Student: The target is an EVE domain-containing protein from Alkalicoccus.

Target sequence: MAQQSSSYLLNTNFKYNPEAHEAMLREGKAAAFYSPWKEKIERIQEGDRVFLYQSGTGIVAVGIGSGILDTQEYRGDPEEEYFTPLDQFHILKTPLSAPEMRQAAQSQFMFAQTMIALKQAQSDRLWNYIQENRL

Starting minibinder: EEEEEELELSEDELEELEELQDRYESERQSVYDNRGSRASKAISRAVKRYDQMLERAQKELGAEGQAEIFRAVLKFLIDFFEILEKQ

A model of the two together, with the target as the first chain:
């Protein structure tokens, strides 16, 4: 049986929540906070590719969904952080800027949301480029 | 099979969308900072509808149509956040 994984680009919100951004990189996880944003983390399944994007900089890290969904207290509110640890987590040696992302993926990216799903072709081109050139 | 489409936005359009995205992120942080108001539930509902519209647009419209929907809905949400913060 052939299995096809999904791919996600997650904005870490570095400008306005640098502590959350730093925790995602330090702990190797994808995370989001409060409804309706936190529930997007539920979409990440085992084997899914995750690209962590820092606004103004580009992709800064990549990993693979572990299949584990967990929650924790955020700012005193129970269960308002959802997170999933990322396997094979790598911080890029050099961030991949938005122009470089467009060139590598041969497509444009529309960030309208905290987390977006990538089409398979976008993801394959982007993932392969990063694996070969930026880790 | 997925349709063969390429996003063809001008640099000016890309800059506008990036600016709107940055404002969205700023307003999202403001919601976190002011959580516990009745406004938080209204914002949550509005953002859910916005997400649904964008997901449909990503599947059904060309790049120009997606950008138009994104622009309009983002501006609405930003204005909505500002109104609620003033309450």
């Amino acid at each position: 049986m052939a299995q096809q994984s999904s791919s996600y680009l997650l904005n870490t919100n570095f400008k306005y929540n640098p502590e959350a951004h730093e925790a995602m990189l330090r702990e190797g996880k994808a995370a989001a906070f409060y409804s309706p944003w936190k529930e997007k983390i539920e979409r990440i399944q085992e084997g899914d590719r995750v690209f962590l994007y820092q606004s103004g900089t580009g992709i800064v890290a990549v990993g693979i969904g572990s299949g584990i969904l967990d929650t924790q207290e955020y700012r005193g509110d129970p269960e308002e952080e959802y997170f999933t640890p990322l396997d094979q987590f790598h911080i890029l040696k050099t961030p991949l800027s938005a122009p470089e992302m467009r060139q590598a993926a041969q497509s444009q990216f529309m960030f309208a949301q905290t987390m977006i799903a990538l089409k398979q072709a976008q993801s394959d081109r982007l993932w392969n480029y990063i694996q070969e050139n930026r880790l | 099979e997925e349709e063969e489409e390429e996003l063809e936005l001008s640099e000016d359009e890309l800059e506008e969308l990036e600016e709107l995205q940055d404002r969205y992120e700023s307003e999202r942080q403001s919601v976190y900072d002011n959580r516990g108001s009745r406004a938080s539930k209204a914002i949550s509902r509005a953002v859910k509808r916005y997400d649904q519209m964008l997901e449909r647009a990503q599947k059904e419209l060309g790049a120009e149509g997606q950008a138009e929907i994104f622009r309009a809905v983002l501006k609405f949400l930003i204005d909505f956040f500002e109104i609620l913060e003033k309450q």

Tutor: Every structure and every effect on binding here is a computed prediction, not a measurement.

Student: In the first step, is binding up, down or flat with threonine in place of the binder's Glu6?

Tutor: Up, as predicted, so this becomes the current lead. Neither side chain holds a steady contact with the target. Binder Gln58 gains a hydrogen bond to target Ala117's backbone, but the link to the mutation is unclear.

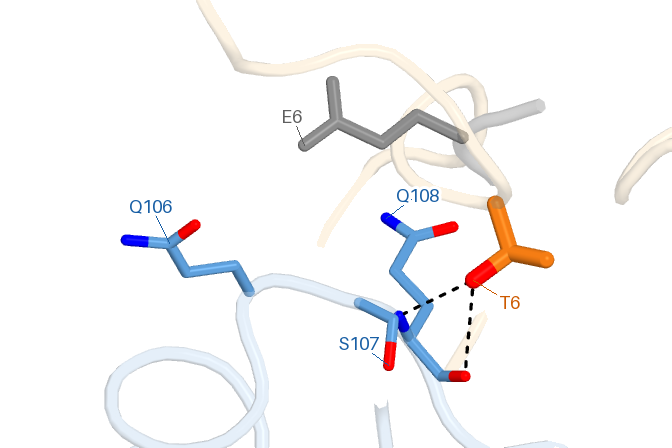
Threonine in place of Glu6, with the old side chain gray, the new one orange and target Gln106, Ser107 and Gln108 blue. Each close-up shows one of several predicted models, with close polar atoms joined by dashes; the description keeps to bonds found in a majority of the models.

Student: Should I prioritize histidine in place of Gln21 with asparagine in place of Phe70?

Tutor: No, predicted binding falls sharply. Gln21 rested against target Phe111 and Ala112, and Phe70 against Met110 and Ala112. The mutant cannot be placed reliably, so neither mutation can be singled out.

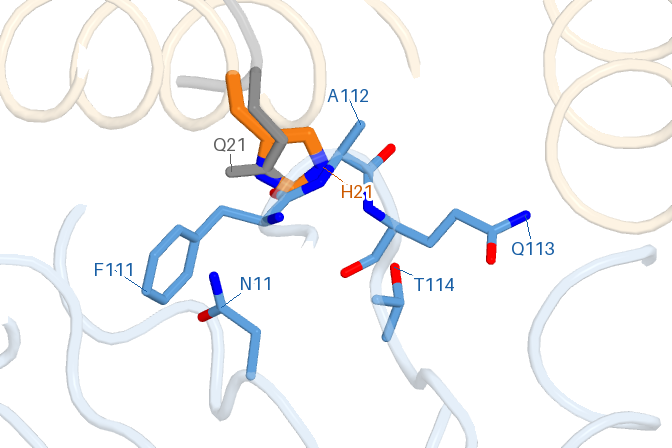
Histidine in place of Gln21, with target Phe111, Ala112 and Gln113.

Student: Do tyrosines in place of Thr6 and Arg28, plus lysine in place of Ser37, make a better binder?

Tutor: No, a worse one, by prediction. Tyr28 lies against target Trp37 as arginine did, but binder Tyr24 loses its hydrogen bond there, and Asp22 its salt bridge to target Lys15. Those losses may outweigh the new contacts elsewhere.

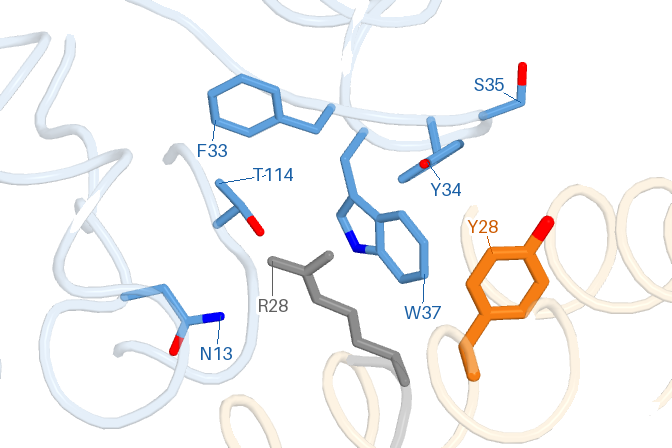
Tyrosine in place of Arg28, with target Trp37 and Thr114.

Student: What do glutamine in place of Glu3, isoleucine in place of Leu7 and histidine in place of Leu54 do to affinity?

Tutor: Nothing meaningful; modelled affinity holds steady, and the current lead stays. Ile7 reaches target Met110, while His54 gives up leucine's packing against Ala112 and Gln113, possibly an even trade.

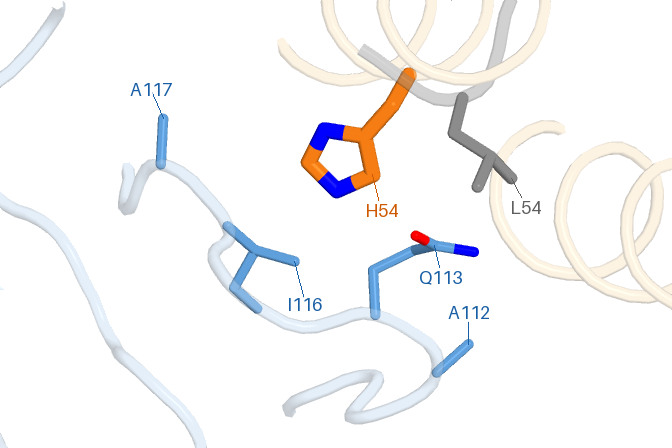
Histidine in place of Leu54, with target Ala112, Gln113 and Ile116.

Student: Would tryptophan in place of Asp51 make the binder better?

Tutor: Probably not; predicted binding looks unchanged, so aspartate stays. The salt bridge to target Lys40 goes, but the broad ring covers Pro36, Trp37, Lys40 and Gln113, which may compensate.

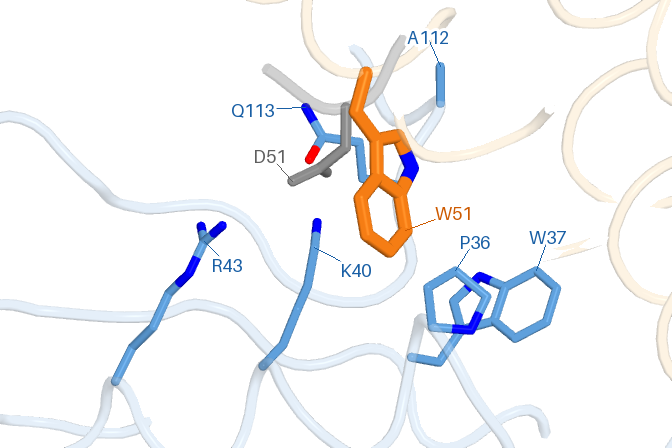
Tryptophan in place of Asp51, with target Pro36, Trp37 and Lys40.

Student: Do methionine in place of Glu25 and glutamate in place of Asp33 improve recognition of the target?

Tutor: Yes, predicted recognition improves greatly, and both join the current lead. Position 25 swaps a hydrogen bond to target Thr114 for packing against Asn11 and Asn13. The longer Glu33 keeps the salt bridge to target Arg75 and now also lies against it. Either mutation could be responsible.

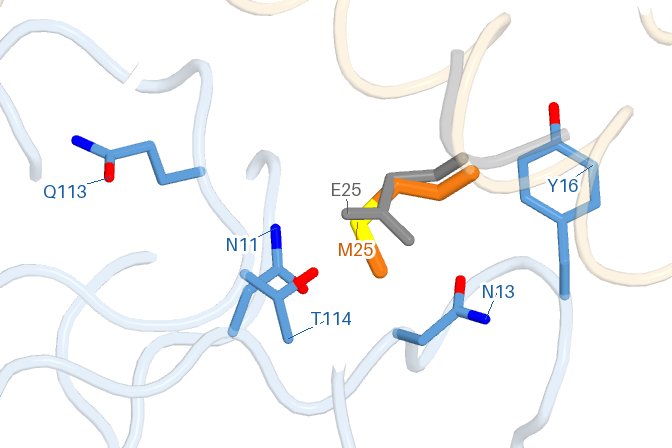
Methionine in place of Glu25, with target Asn11, Asn13 and Thr114.

Student: Up, down or flat: binding with asparagine in place of Glu8, lysine in place of Glu18 and methionine in place of Leu54?

Tutor: Far down, in the prediction. Glu18 hydrogen-bonded to target Tyr53, Ser55 and the Gly56 backbone, whereas lysine finds no lasting partner, and the binder shifts. Met54 still meets target Gln113, so the charge reversal is the likeliest cause, though it is not isolated.

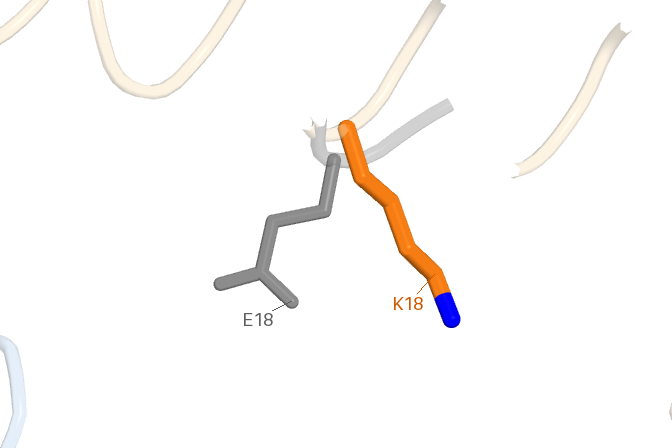
Lysine in place of Glu18, with the old binder overlaid on the new pose and no target residue near enough to draw.

Student: Should I prioritize lysine in place of Glu1 with leucine in place of Gln29?

Tutor: No particular reason to; expected binding is unchanged. Position 1 has no steady partner either way. Leu29 keeps contact with target Asn17 but drops hydrogen bonds to Asn13 and Tyr74, suggesting those are dispensable.

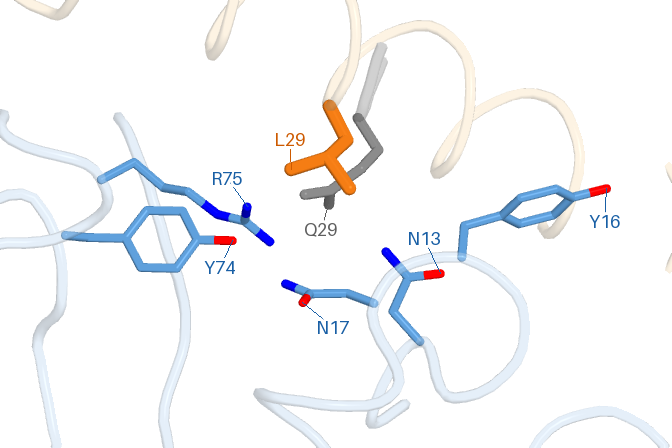
Leucine in place of Gln29, with target Asn13, Asn17 and Tyr74.

Student: Does leucine in place of Asp51 make this a better binder?

Tutor: No, it is predicted to be much worse. The salt bridge to target Lys40 disappears, leucine only grazes Gln113, and the binder moves. Tryptophan was tolerated earlier, so this position seems to need either the charge or enough packing to replace it.

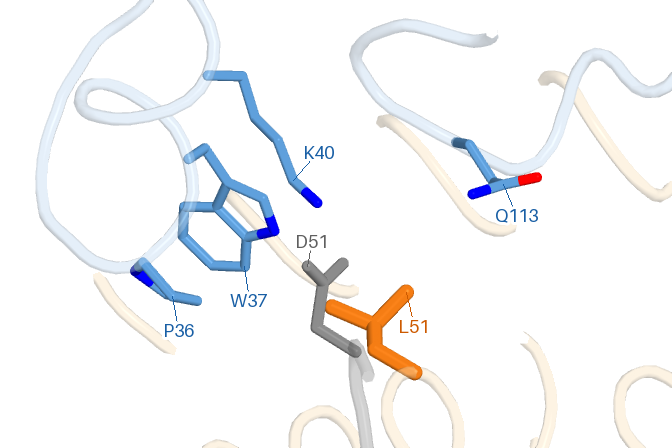
Leucine in place of Asp51, with target Lys40 and Gln113.

Student: What do phenylalanine in place of Arg28 and tyrosine in place of Gln58 do to affinity?

Tutor: They lower computed affinity steeply. Arg28 hydrogen-bonded to target Thr114, and Gln58 to target Gln113 and the Ala117 backbone. The rings offer only packing, against target Tyr34, Trp37 and Ile116, apparently a poor substitute.

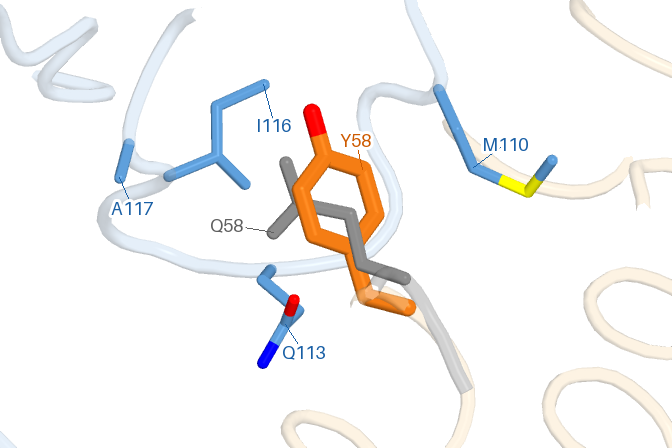
Tyrosine in place of Gln58, with target Gln113, Ile116 and Ala117.

Student: Would tyrosine in place of Glu1, arginine in place of Glu18 and glutamine in place of Asp51 help?

Tutor: Probably not; modelled binding looks far worse. Arg18 leans on target Ala98 and Phe111 without glutamate's hydrogen bonds, neutral Gln51 cannot form the salt bridge to target Lys40, and the binder shifts. Losing either acid could explain it.

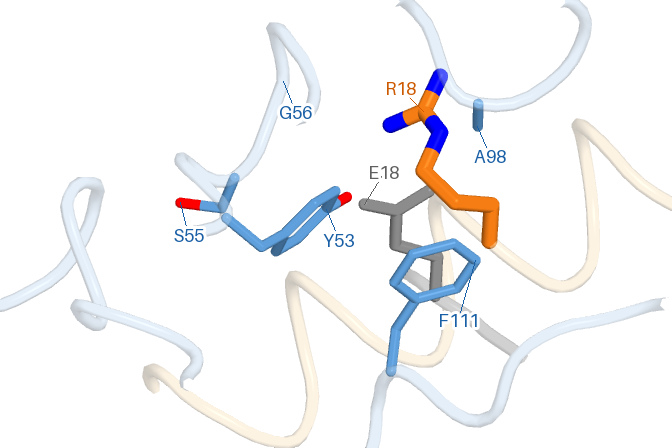
Arginine in place of Glu18, with target Tyr53, Ala98 and Phe111.

Student: Does histidine in place of Gln21, alone, improve recognition?

Tutor: No; predicted recognition is unaffected, and glutamine stays. Histidine preserves the packing against target Phe111 and Ala112. That casts suspicion on Asn70 in the earlier pairing, although the current lead has changed since.

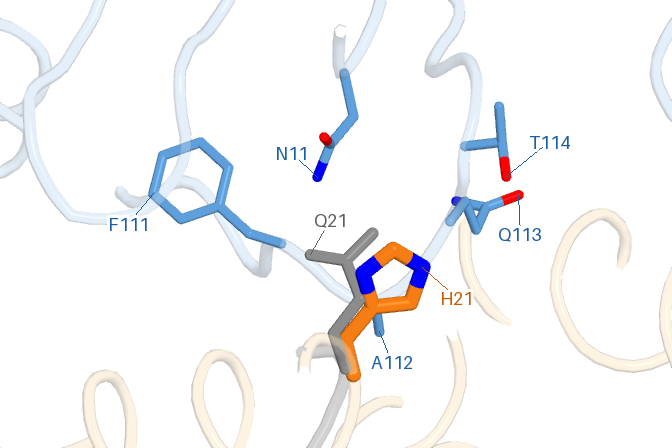
Histidine in place of Gln21, with target Phe111, Ala112 and Gln113.

Student: Is binding up, down or flat with methionine in place of Tyr32, proline in place of Ser37 and asparagine in place of Phe70?

Tutor: Down, by prediction. Met32 loses tyrosine's hydrogen bond to target Ser35's backbone, and Pro37, which cannot donate one, loses serine's bonds to target Asp77 and Glu80. The binder shifts and Asn70 bonds to target Gln108, seemingly too little to compensate.

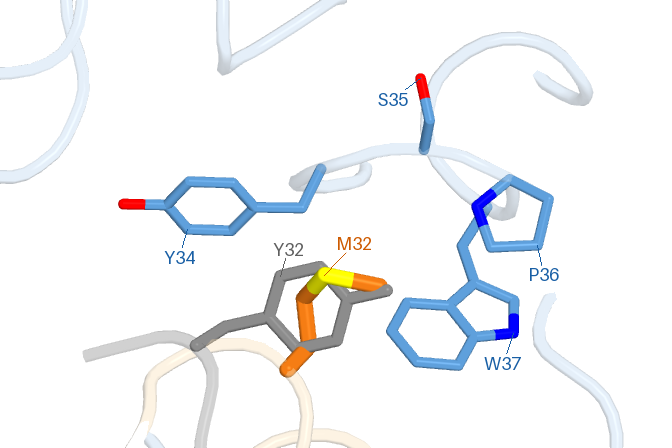
Methionine in place of Tyr32, with target Tyr34, Ser35 and Trp37.

Student: Should I prioritize threonine in place of Ser44, leucine in place of Ala63 and asparagine in place of Phe70?

Tutor: Yes, predicted binding rises, and all three enter the current lead. The binder resettles, with Leu63 against target Ser107 and Gln122, whereas alanine hardly reached the surface. Asn70 trades phenylalanine's packing for hydrogen bonds to target Gln108 and the Phe109 backbone, while Thr44 loses serine's contact with target Ser35. The credit belongs to the combination.

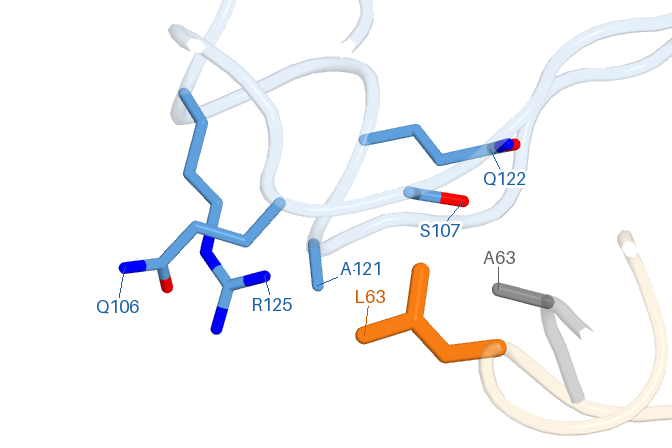
Leucine in place of Ala63, with target Ser107 and Gln122 and the old binder overlaid on the new pose.

Student: Do phenylalanine in place of Tyr32 and glutamate in place of Gln58 make a better binder?

Tutor: No, a far worse one, as modelled. Phe32 keeps target Trp37 but loses Pro36. Glu58 keeps target Ile116 and Ala117 but loses Met110 and Lys119 as the binder moves. The shapes change little, so the missing hydroxyl or the added charge may be responsible.

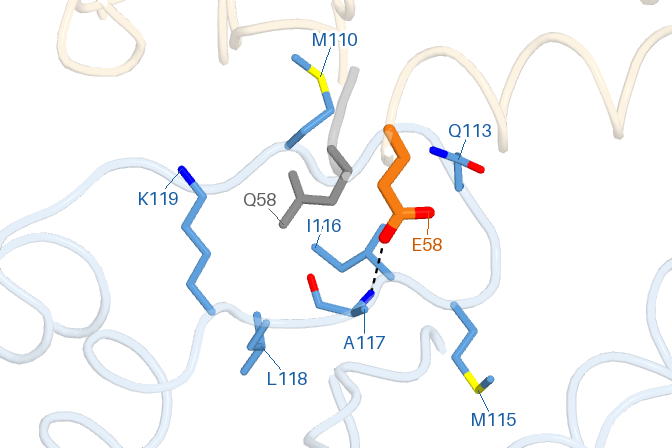
Glutamate in place of Gln58, with target Met110, Ile116, Ala117 and Lys119.

Student: What does isoleucine in place of Asn70 do to affinity?

Tutor: It lowers predicted affinity, so asparagine stays. Isoleucine sits against target Met110 and Ala112, as phenylalanine did, but the bonds to Gln108 and Phe109 vanish and the pose changes. This step suggests those bonds matter in the current lead, even though Asn70 fared badly in other combinations.

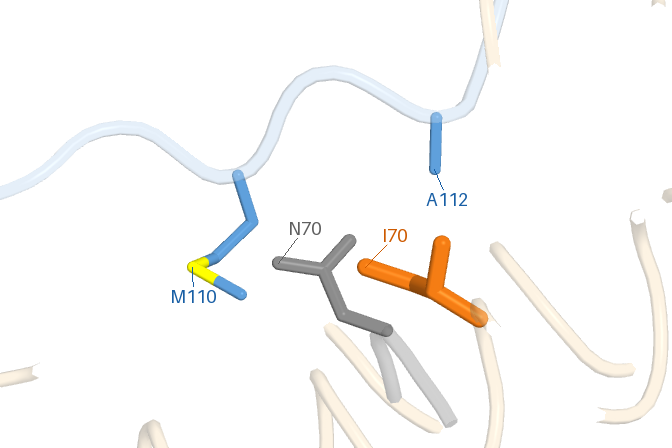
Isoleucine in place of Asn70, with target Met110 and Ala112 and the old binder overlaid on the new pose.

Student: Which design is best overall?

Tutor: The one carrying Thr6, Met25, Glu33, Thr44, Leu63 and Asn70. Its interface is confidently modelled, and it is predicted to bind far better than the start.

Final sequence: EEEEETLELSEDELEELEELQDRYMSERQSVYENRGSRASKAITRAVKRYDQMLERAQKELGLEGQAEINRAVLKFLIDFFEILEKQ

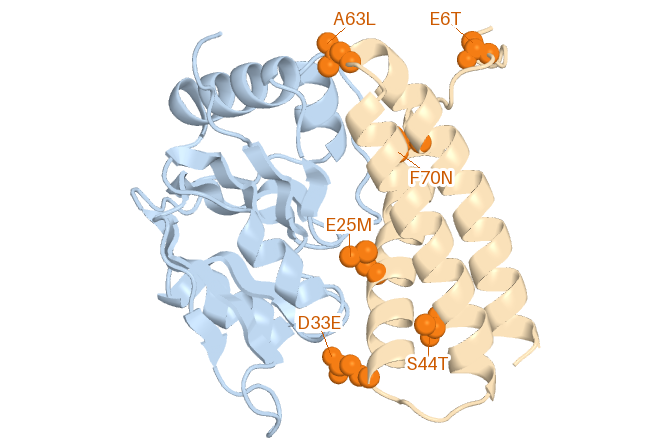
The final complex, with the target pale blue, the binder pale orange and the mutated side chains as orange spheres.

Student: What does this target want from a binder?

Tutor: On the binder's first helix, the predictions favor acids at 18 and 33, facing target Tyr53 and Arg75. Between them, they favor glutamine or histidine at 21 against target Phe111 and Ala112, methionine at 25 by target Asn11, and Arg28 and Tyr32 against target Trp37.

On the other helices, they favor aspartate or a broad tryptophan ring at 51, neutral Gln58 bonding to the target backbone, and hydrophobic Leu63 together with polar Asn70, near target Ser107 to Phe109.

They disfavor leucine at 51 and, in the final setting, isoleucine at 70. Positive charge at 18, aromatic rings at 28 and replacements at 32 or 58 also look risky, though those appear only alongside other mutations.